A binder at this site has to pair with exposed backbone and accommodate charged side chains while covering the nonpolar residues that lie among them. The surface, made of strands and their neighbouring loops, belongs to the pilin FimA, a P pilus assembly protein from Yersiniaceae, and the binder was an antibody Fv. All structures and binding effects described here were predicted by computation, and none was measured.

Target sequence: MWGSVAGRKAFELAFNQCPAGLASIGYSFAATTQVLDAANGVVAPNATSSAGGVGIQLLRGNNLPVTFGTVYLLDNYNSSAKANYRVPMQAGLFQVGNAVTAGTANTAITFTLNYK

Starting design: VH: QVQLVQSGAEVKKPGSSVKVSCKASGGSLSNYRIGWVRQAPGQGLEWVGSVNADYGVPNYARKFQGRVTITADKSSNIAYMELTSLRFEDTAVYYCARGRLYNLYGIIVSSFATFDVWGQGTTVTVSS VL: QSALTQPPSASGSPGQSVTISCTGTYNNIGHYDEVSWYQQHAGKVPKLMIFEVSKRPSGVPDRFSGSKSGNTASLTVSGLQAEDEADYYCSSVEAGTLVAVFGGGTKLTVL

A model of the two together, with the target as the first chain:
Amino acid sequence: MWGSVAGRKAFELAFNQCPAGLASIGYSFAATTQVLDAANGVVAPNATSSAGGVGIQLLRGNNLPVTFGTVYLLDNYNSSAKANYRVPMQAGLFQVGNAVTAGTANTAITFTLNYK
Amino acid sequence: QVQLVQSGAEVKKPGSSVKVSCKASGGSLSNYRIGWVRQAPGQGLEWVGSVNADYGVPNYARKFQGRVTITADKSSNIAYMELTSLRFEDTAVYYCARGRLYNLYGIIVSSFATFDVWGQGTTVTVSS
Amino acid sequence: QSALTQPPSASGSPGQSVTISCTGTYNNIGHYDEVSWYQQHAGKVPKLMIFEVSKRPSGVPDRFSGSKSGNTASLTVSGLQAEDEADYYCSSVEAGTLVAVFGGGTKLTVL
């Protein structure tokens, strides 16, 4: 079934040694594989993957799908000191066909930092 | 085979601090999250917090926020938990534990709550 | 009070099956596949028995099995043996904060 979700797992991004003195730090995501469902943050597995009928869903820590190209702000940025930050994230399998076949499902996501 | 070896038992007075060490032997802390879990006498397991040894940003249970500092030093292969302003209720065995690694769609992640290797525990007794 | 609810005790006779429940919320058990079970014998350190809801580490007998439905995870111990008498804890991860949460524990008695 399209839209069935399985195997959700948490992960986090680390932003190390972020400079003091900025107004804000932004970040955005770009897919390196085809976006299968932009509204749900779903990308295709890469060419070396073997699973069929699935995409990889990328979610933010607040359970909202990632919108590729959108600039998000680092919520707890403290401009008074150089510091490290973490951004909670989630990922899971998203069914994109009537049948799922077993195999690997891998992708890579590019993210960009924006200093202001 | 990786082992986590913790520092010895501590007896502390209320209001003081304790720092427990957790040394990995037979393997590296690189790529791993090190969690700290305590168990008061006759009670269950309680998560205190964790740190990813690679980037050093800790995560703490709300109950301990402001009193706990969790760090890891990859070069020495040692993680630490320091608890300050000790109370009688902090009497417990404190375990360090290593988050299991898994492949998340092409990246290696250390689990937040799945601990595959546990230290032997460090008994901290708070008494006057 | 624990974020995940387990019965305080469970019991069974040798050879029987016992199921221990672990009830959380949508934001932990119901959301993530990171659901684990630990066995702790008296005076010993916890041992990972189940991870990712239903997977077993190497060396854990297949009579230990895990599952979940909605916000409730279950550990089933089949072919109950005397050495299974221990405390059992579940764990998961809370959405947003990524804090780990444990159940209150279940003392399993083999009759």
């Amino acid at each position: 079934m399209w839209g069935s979700v399985a195997g959700r797992k948490a992960f986090e991004l680390a932003f190390n040694q972020c400079p003091a003195g900025l107004a804000s730090i932004g970040y955005s995501f770009a897919a390196t594989t085809q976006v299968l469902d932009a509204a749900n943050g779903v990308v295709a597995p890469n060419a070396t993957s073997s699973a069929g009928g699935v995409g990889i869903q990328l979610l933010r820590g607040n359970n909202l799908p990632v919108t590729f190209g959108t600039v998000y702000l680092l919520d707890n940025y403290n401009s008074s000191a150089k510091a490290n930050y973490r951004v909670p994230m989630q990922a899971g399998l998203f069914q994109v066909g009537n049948a799922v076949t077993a195999g690997t499902a891998n992708t890579a996501i590019t993210f960009t930092l924006n200093y202001k | 085979q990786v082992q986590l070896v913790q520092s010895g038992a501590e007896v502390k007075k209320p209001g003081s601090s304790v720092k427990v060490s957790c040394k990995a032997s037979g393997g590296s802390l690189s790529n791993y999250r090190i969690g700290w879990v305590r168990q008061a006498p006759g009670q269950g397991l309680e998560w205190v917090g964790s740190v990813n040894a690679d980037y050093g940003v800790p995560n703490y249970a709300r109950k301990f926020q402001g009193r706990v500092t969790i760090t890891a030093d990859k070069s020495s292969n040692i993680a630490y938990m320091e608890l300050t302003s000790l109370r009688f209720e902090d009497t417990a065995v404190y375990y360090c534990a290593r988050g299991r690694l898994y492949n998340l769609y092409g990246i290696i992640v250390s689990s937040f709550a799945t601990f595959d290797v546990w230290g032997q525990g460090t008994t901290v007794t708070v008494s006057s | 009070q624990s974020a995940l609810t387990q019965p305080p005790s469970a019991s069974g006779s040798p050879g029987q099956s016992v199921t221990i429940s672990c009830t959380g919320t949508y934001n932990n058990i119901g959301h993530y596949d990171e659901v684990s079970w630990y066995q702790q014998h008296a005076g010993k350190v916890p041992k990972l028995m189940i991870f990712e809801v239903s997977k077993r580490p190497s060396g854990v007998p297949d009579r230990f099995s895990g599952s979940k439905s909605g916000n409730t995870a279950s550990l089933t111990v089949s072919g109950l043996q005397a050495e299974d008498e221990a405390d059992y804890y579940c764990s998961s991860v809370e959405a947003g904060t990524l804090v780990a949460v444990f159940g209150g524990g279940t003392k399993l008695t083999v009759l």

Binder residues are marked heavy or light, and numbering runs sequentially along each chain.

The first mutant had proline in place of light Gly96, a CDR-L3 residue that only grazed target Gly61 and Pro88. The complex was predicted to hold about as tightly as the starting design, which remained the running best. Proline grazed the same residues, suggesting that the loop accepted its rigid ring without profiting from it.

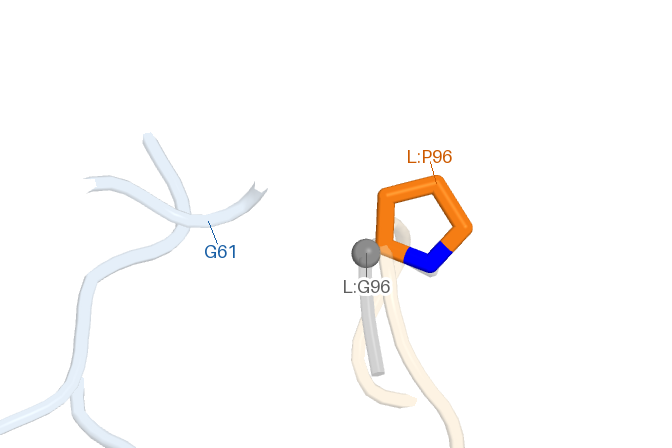
Proline in place of light Gly96 near target Gly61, with the old residue gray, the new one orange and the target blue. These views use one predicted model apiece and draw its polar contacts as dashes; the text goes by what most predictions agree on, which may be fewer bonds.

Next came histidine in place of light Tyr26, which brushed target Arg8 from CDR-L1. With histidine there, predicted binding stayed about level, and the edit was not kept. The new ring made no steady contact, so the original touch probably contributed little.

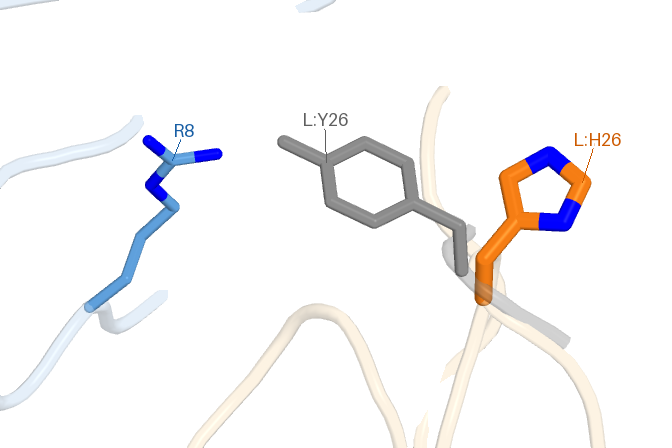
Histidine in place of light Tyr26, with target Arg8.

One mutant paired glycine in place of heavy Asn103 with tryptophan in place of heavy Phe112, both in CDR-H3. The asparagine had scarcely reached target Asn106, while the phenylalanine lay against target Ala10, Phe11 and Glu12. Together the edits were expected to compromise binding, and both were dropped. Tryptophan covered the same residues and the glycine backbone hydrogen-bonded to target Lys9, but heavy Val109 came away from target Phe11, and light Glu52 stopped packing against Lys9. A bulkier ring or a looser loop could have been responsible.

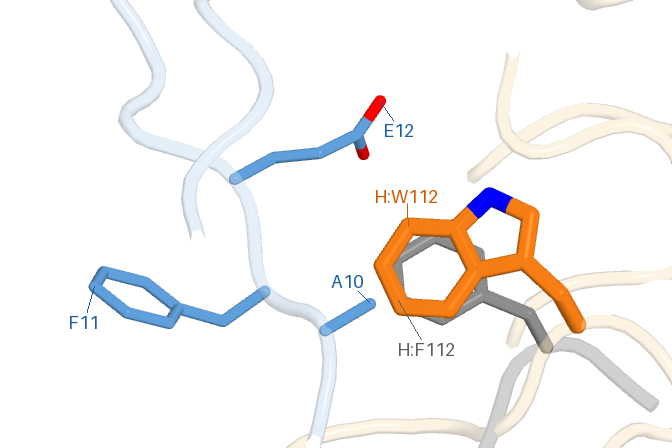
Tryptophan in place of heavy Phe112, with target Ala10, Phe11 and Glu12.

Phenylalanine in place of heavy Leu104 changed a CDR-H3 side chain resting on target Lys9, Phe11 and Ala91. It left the antibody a weaker predicted binder, so leucine stayed. The ring reached the same partners, and light Glu52 again lost its packing on Lys9. A broad, flat ring may have fitted this spot less well than a branched chain.

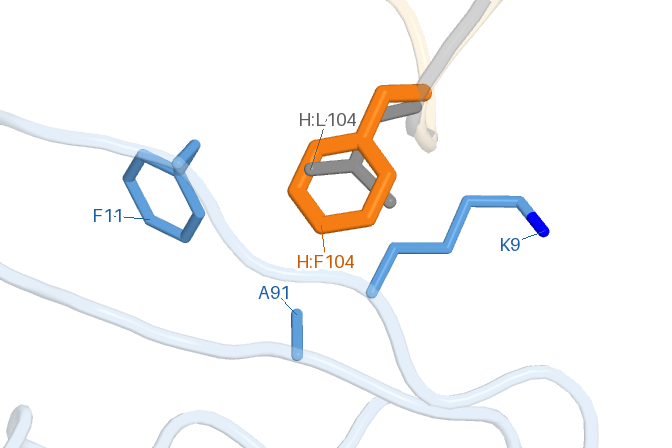
Phenylalanine in place of heavy Leu104, with target Lys9, Phe11 and Ala91.

Threonine was tried in place of light Asp33, which sat against target Gly7 and hydrogen-bonded to the backbone of Gly7 and Arg8. The modelled complex was about as tight as the running best, and aspartate was retained. Threonine kept the backbone pairing and moved its side-chain bond to the Arg8 backbone, apparently an even trade. Light Glu52 lost its packing here too, so that loss alone was unlikely to explain the earlier declines.

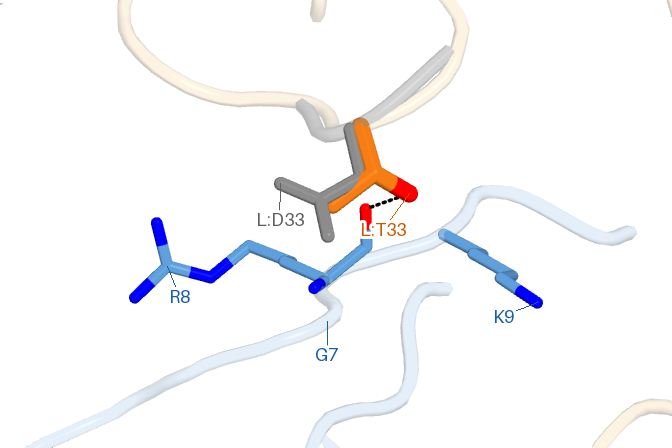
Threonine in place of light Asp33, with target Gly7, Arg8 and Lys9.

The next mutant carried asparagine in place of light Leu98, which leaned on target Pro88 from CDR-L3. With this edit, predicted binding rose, and the mutant became the running best. Asparagine hydrogen-bonded to the backbone of target Phe11. Nearby, light Tyr32 gained a hydrogen bond to target Gln90, while light His31 and light Glu34 settled against target Asn63 and Lys9, respectively. A small amide can satisfy exposed strand backbone as leucine cannot, which probably helped.

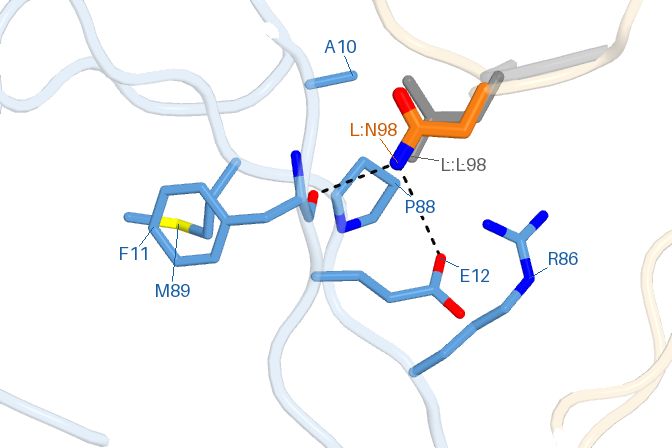
Asparagine in place of light Leu98, with target Ala10, Phe11, Glu12, Arg86, Pro88 and Met89.

Arginine then went in place of light Asn98, the new partner of the target Phe11 backbone. The change was expected to compromise binding severely, and asparagine stayed. Arginine lay against target Ala10 and Pro88 and bonded to the backbone of Phe11 and Met89, but light Tyr32, Glu34 and Gly96 all lost hydrogen bonds. Its length and charge may have unsettled its neighbours, a cost that its own contacts would conceal.

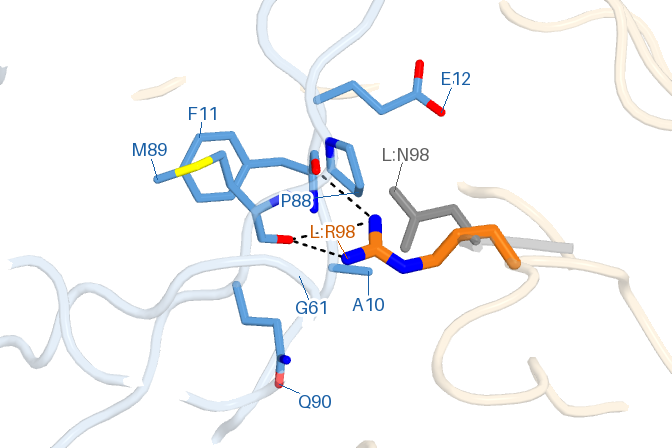
Arginine in place of light Asn98, with target Ala10, Phe11, Pro88 and Met89 among the residues drawn.

Another mutant combined arginine in place of heavy Tyr105 with glycine in place of light Asp33. The tyrosine had covered target Ile56, Ala91, Gly92, Leu93 and Ala105 and bonded to the backbone of Gly7, Leu93 and Thr107, while the aspartate held target Gly7 and Arg8. The pair left a far weaker predicted binder and was discarded. No reliable bound arrangement emerged. Putting a charge on a nonpolar patch was a plausible cause, although the glycine could also have contributed.

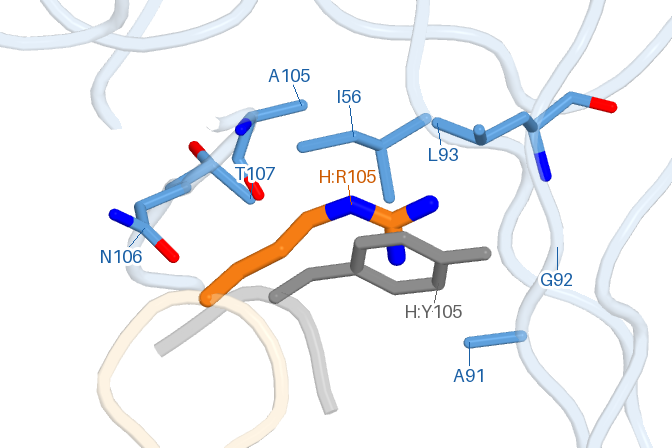
Arginine in place of heavy Tyr105, laid onto the earlier design's pose, with target Ile56, Ala91, Gly92, Leu93, Ala105, Asn106 and Thr107.

Asparagine in place of light His31 altered a CDR-L1 residue that both packed against and hydrogen-bonded to target Arg8, Asn63 and Gln90. The complex was predicted to bind more tightly than the running best, and the edit was carried forward. Asparagine kept hydrogen bonds to Arg8 and Gln90 but gave up the packing. The contacts did not explain the gain, though a smaller residue may have fitted more easily.

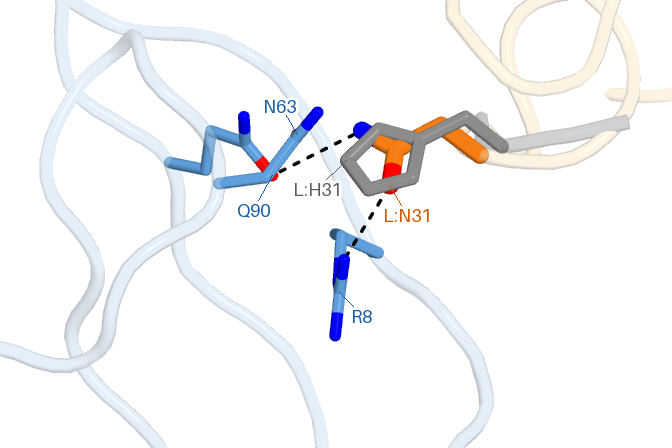
Asparagine in place of light His31, with target Arg8, Asn63 and Gln90.

In CDR-H2, threonine went in place of heavy Tyr55, which rested on target Ala14. With threonine present, computed binding held roughly level, and the running best was unchanged. Threonine still touched Ala14, and its backbone bonded to target Asn84, so the large ring seemed dispensable.

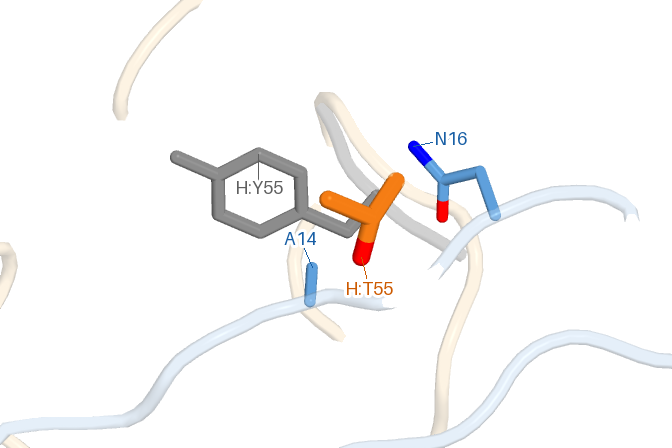
Threonine in place of heavy Tyr55, with target Ala14 and Asn16.

The following mutant had arginine in place of heavy Phe112, the ring lying across target Ala10, Phe11 and Glu12. This edit was predicted to impair binding greatly and was set aside. The antibody could not be placed on the target with confidence. Any attraction to Glu12 presumably failed to repay the loss of a well-fitted nonpolar surface.

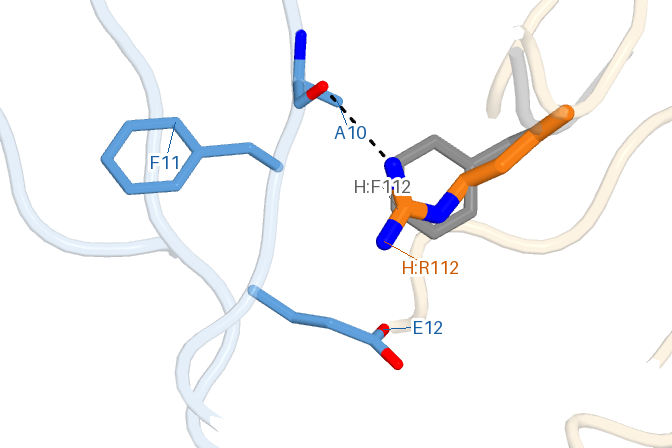
Arginine in place of heavy Phe112, with target Ala10, Phe11 and Glu12.

Proline was put in place of light Asn31, whose amide bonded to target Arg8 and Gln90. It left an about equally good predicted binder, so asparagine remained. Proline rested against Arg8 and paired with its backbone, while light Tyr32 lost packing on target Lys9 and Ala10. Since proline lacks a side-chain amide, compactness may have been the advantage both residues had over histidine.

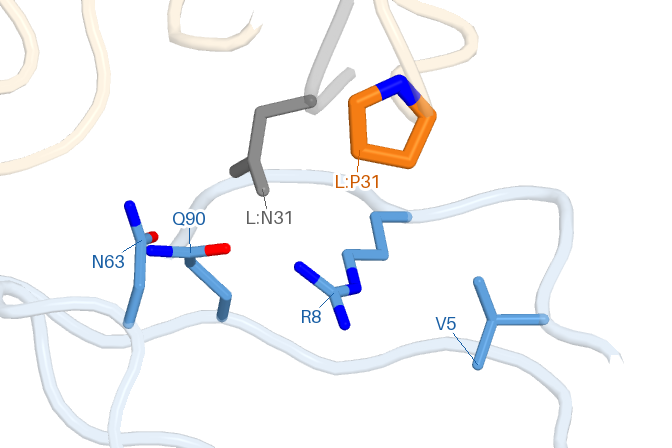
Proline in place of light Asn31, with target Val5, Arg8, Asn63 and Gln90.

Phenylalanine in place of heavy Tyr105 came together with proline in place of light Gly96. The tyrosine covered target Ile56, Ala91, Gly92 and Leu93, with its hydroxyl bonded to the backbone of Gly7 and Leu93, and the glycine paired with the backbone of target Gly61. The modelled complex was tighter than the running best, and both edits were kept.

Phenylalanine gave up the hydroxyl bonds but covered the same patch plus target Ala105 and preserved the backbone pairing with Thr107. Proline now lay against target Asn62, while heavy Val57 reached target Tyr85 and heavy Ile107 reached target Phe11. A plain ring may have suited this nonpolar patch better. Proline alone had been neutral, but in an earlier design where it sat differently, so neither edit could take sole credit.

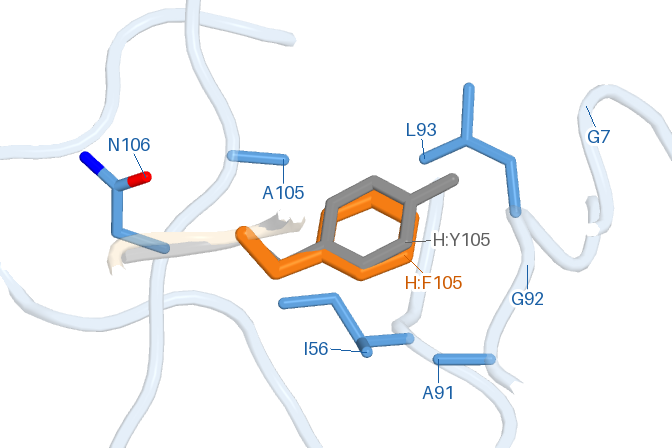
Phenylalanine in place of heavy Tyr105, with target Gly7, Ile56, Ala91, Gly92, Leu93, Ala105 and Asn106.

Glutamine was tried in place of heavy Tyr55, which now touched target Ala14 and bonded through its backbone to Asn84. With glutamine there, predicted binding hardly moved, and tyrosine was retained. Both contacts survived, again suggesting that the side chain mattered little here.

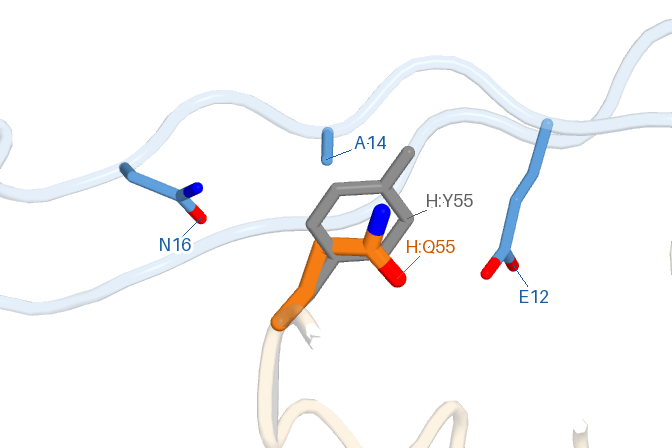
Glutamine in place of heavy Tyr55, with target Glu12, Ala14 and Asn16.

Arginine in place of heavy Tyr102 changed a CDR-H3 residue that lay along target Lys9 and bonded to the Ala10 backbone. The edit was expected to leave binding essentially untouched and was not adopted. Arginine kept the hydrogen bond but not the packing. Light Glu52 lost its salt bridge to Lys9, and heavy Ile107 left target Phe11. The contacts did not show why these losses cost so little.

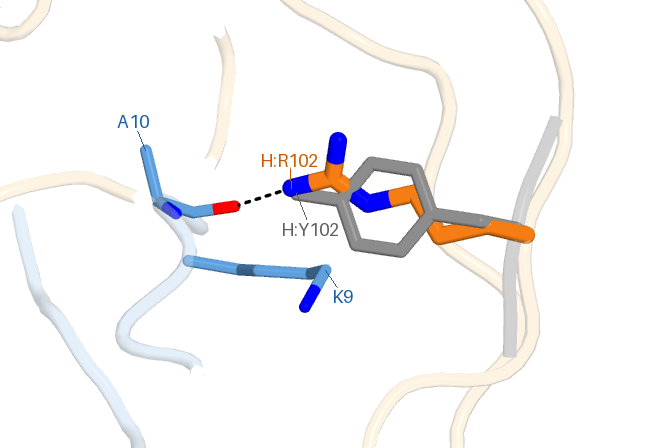
Arginine in place of heavy Tyr102, with target Lys9 and Ala10.

The best design overall carried phenylalanine in place of heavy Tyr105, asparagine in place of both light His31 and light Leu98, and proline in place of light Gly96. It was predicted to bind far better than the starting design, with a confidently modelled interface.

Final design: VH: QVQLVQSGAEVKKPGSSVKVSCKASGGSLSNYRIGWVRQAPGQGLEWVGSVNADYGVPNYARKFQGRVTITADKSSNIAYMELTSLRFEDTAVYYCARGRLYNLFGIIVSSFATFDVWGQGTTVTVSS VL: QSALTQPPSASGSPGQSVTISCTGTYNNIGNYDEVSWYQQHAGKVPKLMIFEVSKRPSGVPDRFSGSKSGNTASLTVSGLQAEDEADYYCSSVEAPTNVAVFGGGTKLTVL

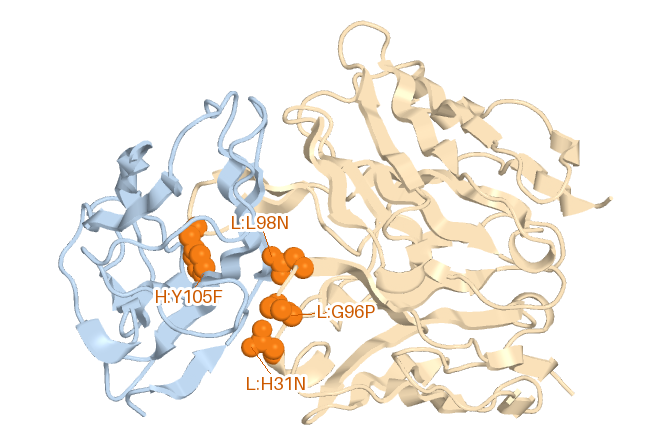
The final complex, with the target pale blue, the binder pale orange and the side chains that differ from the start as orange spheres.

For this target, the predictions favored a nonpolar heavy CDR-H3 beside compact light-chain residues. Heavy Phe105 covered the patch around target Ile56 and Leu93, in a design that also had light Pro96, while heavy Leu104 and Phe112 lay against target Phe11. The light chain did best with a small amide at position 98 to meet the target backbone, and with asparagine or proline at 31 beside target Arg8. Heavy Arg33 formed a salt bridge with target Glu12 in both the starting and final designs, though its worth went untested. Heavy 55 and 102 and light 26 tolerated the replacements tried, and light 33 accepted threonine. The predictions argued against phenylalanine at heavy 104 and against glycine at heavy 103 combined with tryptophan at heavy 112. They argued most strongly against arginine at light 98, at heavy 112, or at heavy 105 alongside glycine at light 33.